Engineer: What is the target?

Analyst: It is an XRCC1_N domain-containing protein from Schistosoma, and the sequence may cover just one domain.

Engineer: The target sequence is: MPHKLPFRVVYVSSQDEHFPATELNHHHPGTKGWISTRFCSYPQQLILSLEAKASFRKIQLLCHQYLIASKIEFFVGDTPDDEMEHFKNARYTRLGYVALSDNQATEYKARELKSVHIDASGSYIQLFLYKNHPNNLNLYSQVGIVAINLIGDFIDKNGQSDSDDSPVGLFRYVILF

The starting design, a 63-residue minibinder, is: MKFIFYGPYNMVLEVEANSLEEAMEKAYEELKDFISSEDEIELAPPENLTEEELKKFKEIMSR

The two are predicted to dock like this:
Amino acid sequence: MPHKLPFRVVYVSSQDEHFPATELNHHHPGTKGWISTRFCSYPQQLILSLEAKASFRKIQLLCHQYLIASKIEFFVGDTPDDEMEHFKNARYTRLGYVALSDNQATEYKARELKSVHIDASGSYIQLFLYKNHPNNLNLYSQVGIVAINLIGDFIDKNGQSDSDDSPVGLFRYVILF
Amino acid sequence: MKFIFYGPYNMVLEVEANSLEEAMEKAYEELKDFISSEDEIELAPPENLTEEELKKFKEIMSR
């Protein structure tokens, strides 16, 4: 059963002093997240490293309220057997892209959870974040991501500790009027 | 048909589904890895529901 895969950020193209890419290592929506430097060049880049080769089924992005890339392009990376394991030695294969909403509909108050369904294997996930959506709150042309989850299975004989044995019942649903 | 769910941490997600039950299942699958079973999720009614559809929606949510 696909489950949440731990990762850590091993490369970021830029980061705000108070919003470093290491915030993404927590995999939790309550963190500050990562934000690029002010007036950064585009595209911005992140590389995520898994502890072992994995089969990926889904990437979940918790978007910032108003520091939102117009689109994000995804690559999966894997190091050839005859190279030292490192993100710089990995060969990256394009998975596709997703266009992100500008979040105007929530008046820039909510954080959209964007899910990207994929079918790929490797040890790295690379993201390219393209020019931000313009709005009156993003004064410095920045992009950010609050949290990222990777969903899949490690290609590892010891990776059979199923997250599915942690049954989470249906959440309470309430109607907003 | 599009369904909108609100979660903790100011989260929002939109799912496309042919029924409310399908939408709730999809929303659960997206949220289960971010939030706990103790967290509350709020469902906004889909826009442009007929009175019949809204009545059915409220009935399902009350069960």
């Amino acid at each position: 059963m696909p489950h949440k895969l731990p990762f850590r950020v091993v490369y970021v193209s830029s980061q705000d002093e108070h919003f470093p890419a290491t915030e993404l290592n927590h995999h939790h929506p309550g963190t500050k997240g990562w934000i690029s430097t002010r007036f950064c060049s585009y595209p911005q880049q992140l590389i995520l490293s898994l502890e072992a080769k994995a089969s990926f089924r889904k990437i979940q992005l918790l978007c910032h309220q108003y520091l939102i890339a117009s689109k994000i392009e995804f690559f999966v990376g894997d190091t050839p057997d005859d190279e030292m394991e490192h993100f710089k030695n990995a060969r990256y294969t394009r998975l596709g892209y997703v266009a992100l909403s500008d979040n105007q509909a929530t008046e820039y108050k909510a954080r959209e959870l964007k899910s990207v369904h994929i079918d790929a294997s490797g040890s790295y996930i690379q993201l390219f974040l393209y020019k931000n959506h313009p709005n009156n709150l993003n004064l410095y042309s920045q992009v950010g991501i609050v949290a990222i989850n990777l969903i899949g299975d490690f290609i590892d004989k010891n990776g059979q500790s199923d997250s599915d044995d942690s049954p989470v019942g249906l959440f309470r649903y309430v109607i907003l009027f | 048909m599009k369904f909108i769910f609100y979660g903790p941490y100011n989260m929002v997600l939109e799912v496309e589904a042919n029924s409310l039950e399908e939408a709730m299942e999809k929303a659960y699958e997206e949220l289960k890895d971010f939030i706990s079973s103790e967290d509350e999720i709020e469902l906004a009614p889909p826009e442009n529901l007929t009175e019949e559809e809204l009545k059915k929606f409220k009935e399902i949510m009350s069960r």

Where does it sit?

Analyst: It lies against target strands bearing Lys58, Gln60, Leu62, Arg111 to Ser115 and Ala147 to Ile151, beside the His28 to Gly30 loop. The binder's second strand pairs with the target's backbone at Arg111 and Leu113, while its first helix presents Glu30, Asp33 and Phe34. Every structure and effect on binding here is computed, a judgment drawn from a predicted interface rather than a measurement.

Engineer: How does the mutant E30L/E40K compare with the parent sequence, our running best?

Analyst: The binder's Glu30 forms a salt bridge with target Lys58 and hydrogen bonds to Ser115 and, through backbone, Gln60. Its loop residue Glu40 has no lasting contact. The mutant comes out behind in the prediction. Leu30 keeps only the backbone bond, and Lys40 makes no contact. Losing the carboxylate is the likely cost, though the substitutions are not separated.

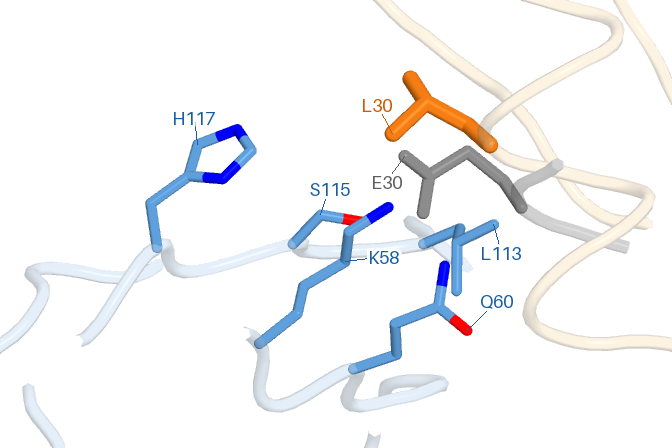
E30L is shown near target Lys58, Gln60 and Ser115, with the old side chain gray, the new one orange and target residues blue. The close-ups each come from a single predicted structure, whose polar contacts are dashed; the discussion ignores those that don't recur across predictions.

Engineer: What about F5V/P45Y?

Analyst: Phe5 and Pro45, in the binder's first and third strands, do not engage the target. The modelled interface deteriorates. Neither replacement finds a contact, but the pose shifts, separating binder Val12, Asp33 and Phe34 from target Glu112, Ile151 and Gln60, respectively. A disturbed binder sheet could be responsible.

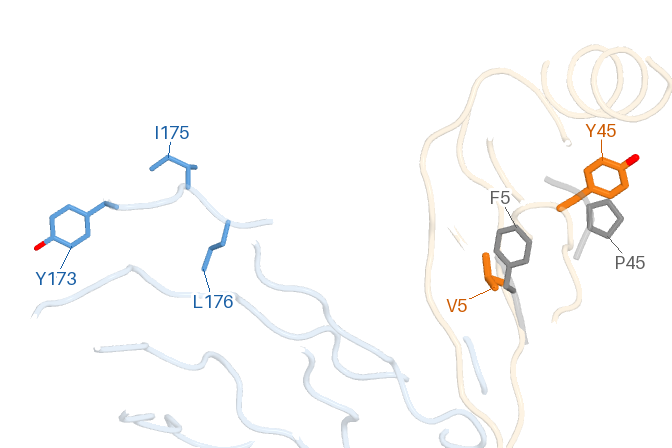
F5V and P45Y are shown with target Tyr173, Ile175 and Leu176.

Engineer: And M24W?

Analyst: Met24, in the binder's first helix, has no regular target partner. The predicted effect is strongly negative, and the binder can no longer be placed reliably. Contacts do not explain this; perhaps the bulky indole disrupts the binder's own packing.

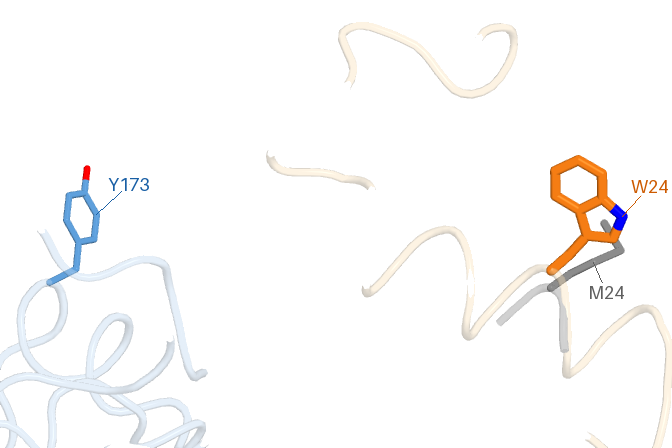
M24W is shown with target Tyr173.

Engineer: What happens with E30K/F57L?

Analyst: Binder Glu30 holds target Lys58, Gln60 and Ser115, while Phe57 in the second helix stays clear. This mutant is heavily disfavored by the calculation, and its position becomes uncertain. Lys30 would face the like charge of Lys58, a plausible cause, though this pair alone cannot establish it.

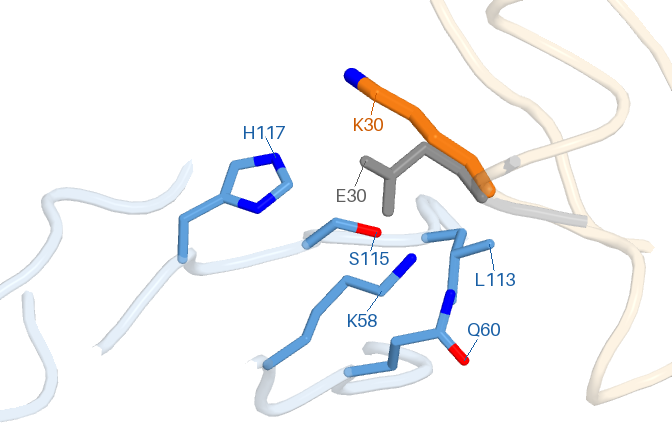
E30K is shown with target Lys58, Gln60 and Ser115.

Engineer: And F57L alone?

Analyst: It replaces the same noncontacting phenylalanine, and the prediction is about level. Binder Leu57 touches target Ile175, and binder Tyr9 gains a backbone hydrogen bond to Arg111, without evident benefit. That points to E30K as the main problem in the pair.

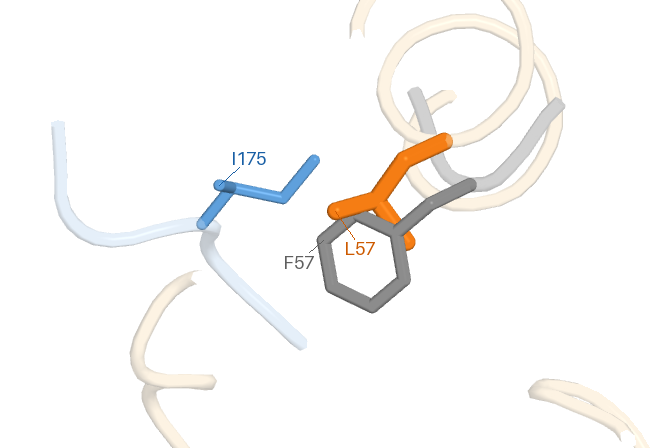
F57L is shown with target Ile175.

Engineer: How does Y6W/S36A fare?

Analyst: Neither Tyr6 in the binder's first strand nor Ser36 in a loop has a stable contact. The predicted effect is neutral. Trp6 reaches target Thr106, Lys109 and Ala110, while Ala36 stays free. The pose shifts and binder Val12 leaves Glu112, so gain and loss may cancel.

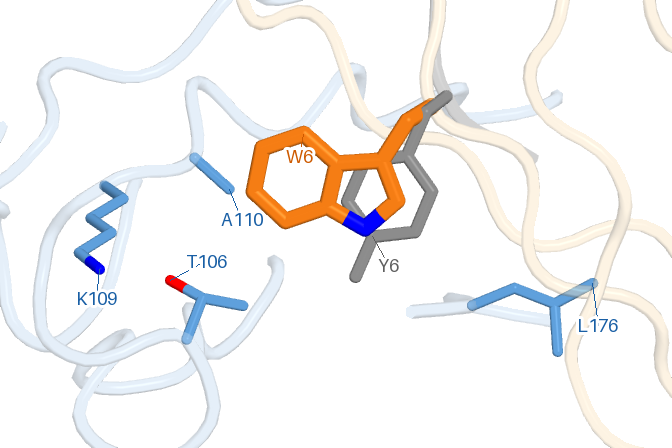
Y6W is shown with target Thr106, Lys109 and Ala110.

Engineer: What about S37F/E40P?

Analyst: Both sit in the loop after the binder's first helix, with no persistent target contact. The mutant is expected to be a weaker binder. The pose moves, and neither new residue engages the target. An exposed aromatic ring or a backbone constrained by proline might reshape the loop, but that is conjecture.

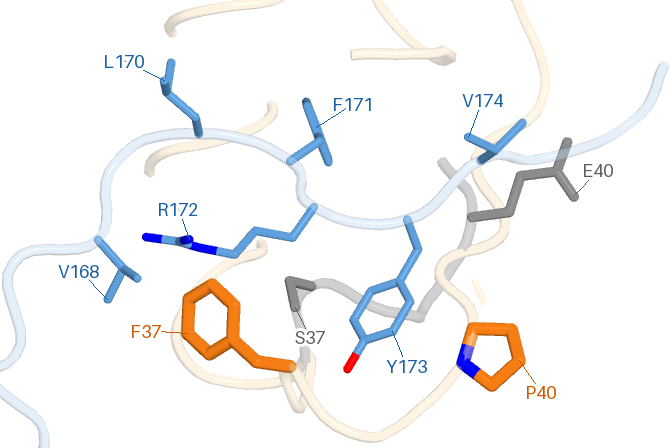
S37F and E40P are shown with target Val168 and Leu170 to Val174.

Engineer: And V12I?

Analyst: Val12, in the binder's second strand, rests against target Ala110 and Glu112 and bonds backbone to backbone with Arg111 and Leu113. The modelled interface is about as good as before. Ile12 keeps all of this, and binder Tyr9 adds a backbone bond to Arg111. Both residues are beta-branched and suit a strand, which probably makes them interchangeable.

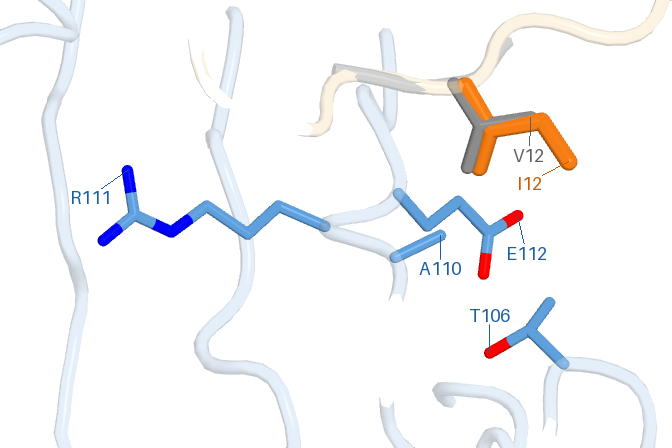
V12I is shown with target Ala110, Arg111 and Glu112.

Engineer: What does M11W/P45Y do?

Analyst: Binder Met11, in the second strand, nestles against target Pro29, Leu62 and Leu113; Pro45 is uninvolved. The mutant comes out far behind in the prediction, with no dependable placement. Tryptophan may be too large for that hydrophobic patch, but P45Y also appears in another disfavored mutant and may contribute.

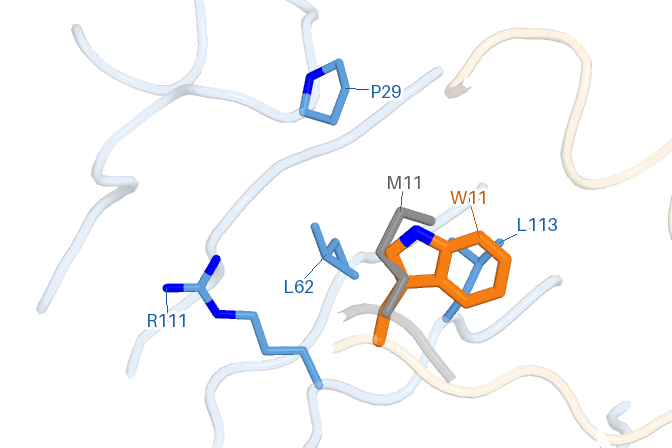
M11W is shown with target Pro29, Leu62 and Leu113.

Engineer: And M11Q by itself?

Analyst: It puts an amide where methionine meets those same nonpolar residues. The predicted effect is negative. Gln11 retains only Leu62. Binder Tyr9 loses target His28 and Gly30, and Asp33 loses Ile151. New contacts from binder Tyr9, Leu31 and Phe34 to Arg111, Leu113 and His27, respectively, do not compensate. The patch seems to prefer a flexible, nonpolar side chain.

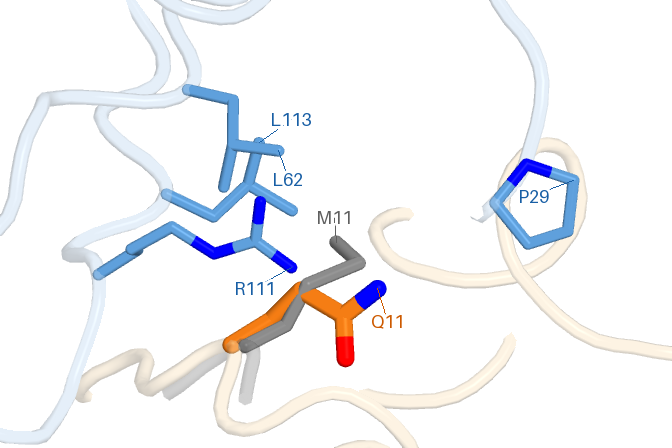
M11Q is shown with target Pro29, Leu62 and Leu113.

Engineer: How about Y9G/L43F?

Analyst: The binder's loop residue Tyr9 lies against target His28, Pro29 and Gly30, whereas Leu43 in the third strand makes no contact. The calculation disfavors the mutant. Gly9 has just a backbone hydrogen bond to Arg111, and Phe43 remains unengaged. Losing the ring's broad contact is the likelier cause, although L43F could matter too.

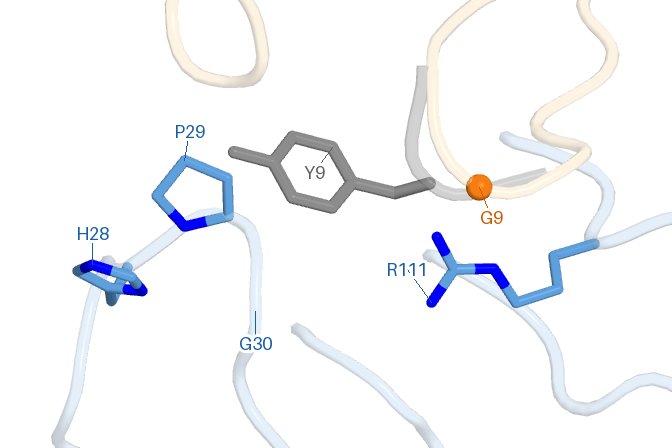
Y9G is shown with target His28, Pro29, Gly30 and Arg111.

Engineer: What about S36K/S37D?

Analyst: Neither of these binder loop serines holds on to the target. The modelled interface improves, and this mutant becomes the parent sequence. Lys36 and Asp37 make no lasting contacts either, so contacts leave the gain unexplained. The charged pair may favor a useful loop shape.

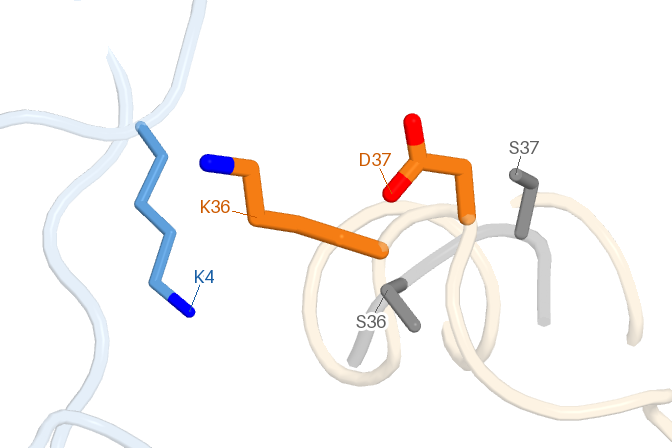
S36K and S37D are shown with target Lys4, the old binder overlaid on the new pose.

Engineer: And E29K/K36P on that background?

Analyst: Glu29 in the binder's first helix and the new Lys36 both lack a target partner. The mutant comes out ahead in the prediction, and both substitutions are carried forward. Pro36 leans against target His28, and binder Tyr9 gains a backbone bond to Arg111. Lys29 sits near the like-charged target Lys58, which should not help. Proline may stiffen the loop while adding contact, but neither substitution is isolated.

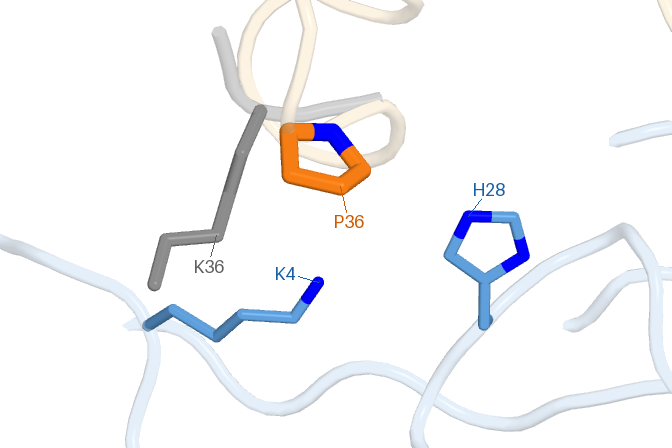
K36P is shown with target Lys4 and His28.

Engineer: What happens with V12H/E30A?

Analyst: Binder Val12 touches target Ala110 and Glu112 along the paired strand, and Glu30 engages Lys58, Gln60 and Ser115. The modelled interface deteriorates sharply. His12 keeps the backbone pairing and Ala110 but trades Glu112 for Thr106. Ala30 retains only the backbone bond to Gln60, and binder Glu14 ends up near the like-charged Glu112. The missing carboxylate is again a suspect, though histidine may add to the cost.

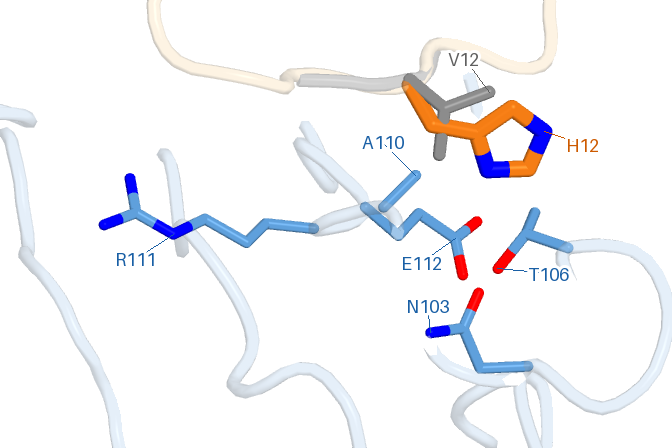
V12H is shown with target Thr106, Ala110 and Glu112.

Engineer: And V12K alone?

Analyst: It puts a long, charged side chain where valine meets target Ala110 and Glu112. The calculation has no real preference. Lys12 touches Thr106 instead and forms no salt bridge with Glu112, while binder Phe34 and Ile35 pick up target His28 and Pro29, respectively. The strand pairing survives, suggesting that backbone matters more than side chain here.

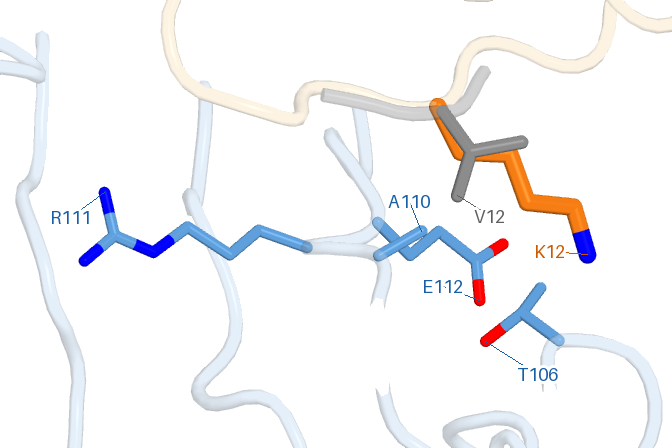
V12K is shown with target Thr106, Ala110 and Glu112.

Engineer: How does E30L/L31W do?

Analyst: Binder Glu30 has its polar network around target Lys58, and its helix neighbor Leu31 only grazes Leu113. This is expected to be a much weaker binder, and no trustworthy pose emerges. The setback is larger than with E30L/E40K, so crowding by tryptophan may compound the lost salt bridge, though the parent sequences differ.

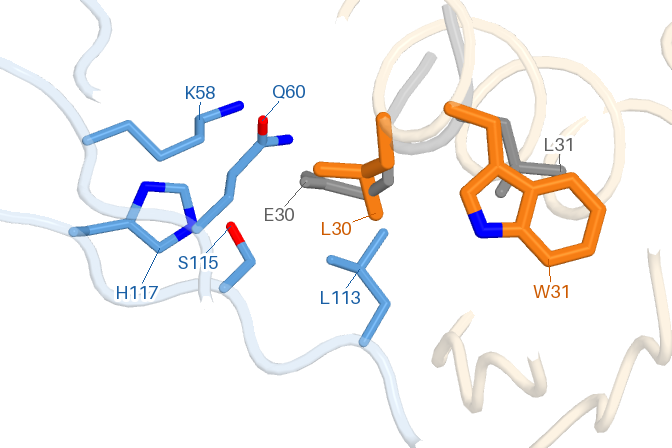
E30L and L31W are shown with target Lys58, Gln60, Leu113 and Ser115.

Engineer: What does V12I do in the current parent sequence?

Analyst: Binder Val12 still touches target Ala110 and Glu112 and pairs with Arg111 and Leu113. The prediction is essentially unchanged. Ile12 preserves those interactions, while binder Tyr6 loses a contact it has with Ala110 in this parent sequence. The extra carbon appears to offer little.

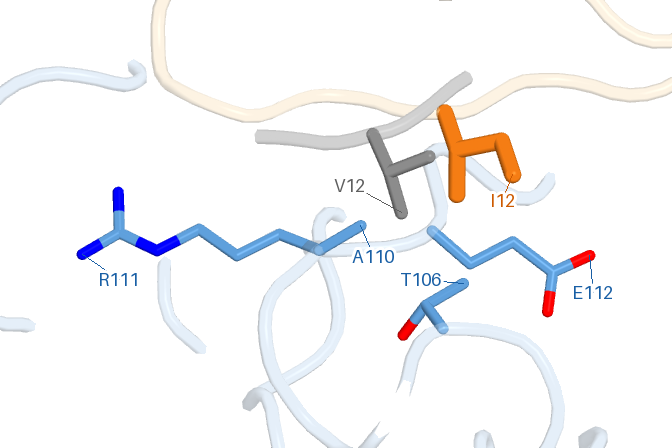
V12I is shown with target Thr106, Ala110 and Glu112.

Engineer: And I35L?

Analyst: Ile35, just past the binder's first helix, only brushes target Pro29. The mutant comes out about even in the prediction. Leu35 makes a backbone hydrogen bond to target Lys4, and binder Met11 gains Leu113, but Asp33 and Phe34 lose Ile151 and Ala147, respectively. These exchanges probably offset one another.

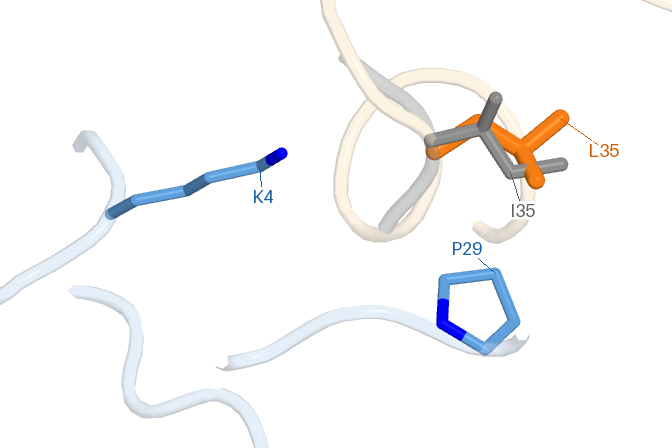
I35L is shown with target Lys4 and Pro29.

Engineer: What about P46G?

Analyst: Pro46 lies in a binder loop away from the target. The mutant is favored by the calculation and becomes the parent sequence. Gly46 touches nothing on the target, and binder Tyr9 loses its backbone bond to Arg111, so contacts do not account for the gain. Glycine may let the binder's backbone relax.

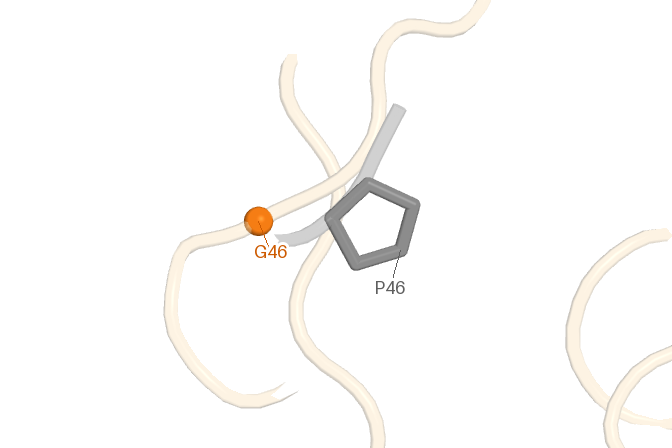
P46G is shown, with no target residue close enough to draw.

Engineer: Which design is best overall?

Analyst: That one, which differs from the start by E29K/S36P/S37D/P46G. It comes out far ahead of the start in the prediction, with a confidently modelled interface.

Its sequence is: MKFIFYGPYNMVLEVEANSLEEAMEKAYKELKDFIPDEDEIELAPGENLTEEELKKFKEIMSR

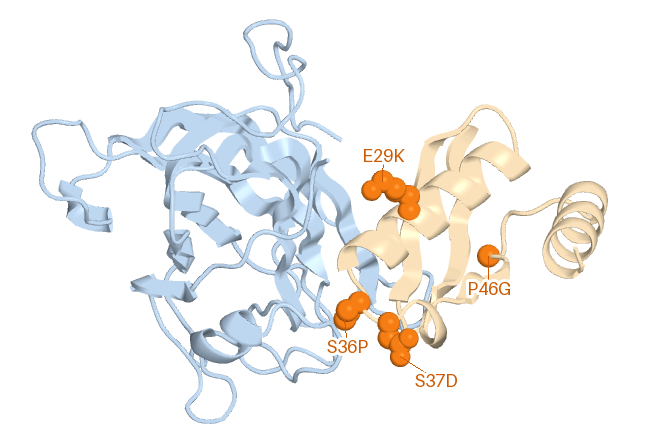
The final complex has the target in pale blue, the binder in pale orange and the side chains that differ from the start as orange spheres.

Engineer: So what does this target want from a binder?

Analyst: The predictions favor a strand whose residues 10 and 12 pair with the target's backbone at Arg111 and Leu113, with valine, isoleucine or lysine tolerated at 12. They favor a flexible hydrophobic residue at binder position 11, against target Pro29 and Leu62, and probably an aromatic ring at 9, over the His28 to Gly30 loop.

On the binder's helix, they favor glutamate at 30 for target Lys58, Gln60 and Ser115. Every mutant lacking it falls behind, though each carries a second substitution. In the final model, binder Asp33 also forms a salt bridge with Lys58, and Phe34 covers target Pro29, Gln60, Leu62, Leu113, Ala147 and Asn149. Neither is varied, so their importance is inferred from contacts.

In the binder's loops, the calculation favors glycine at 46 and the combinations bringing proline to 36 and aspartate to 37. It argues against losing the acid at 30, glutamine at 11 and tryptophan at 24, and less certainly against tryptophan at 11 or 31.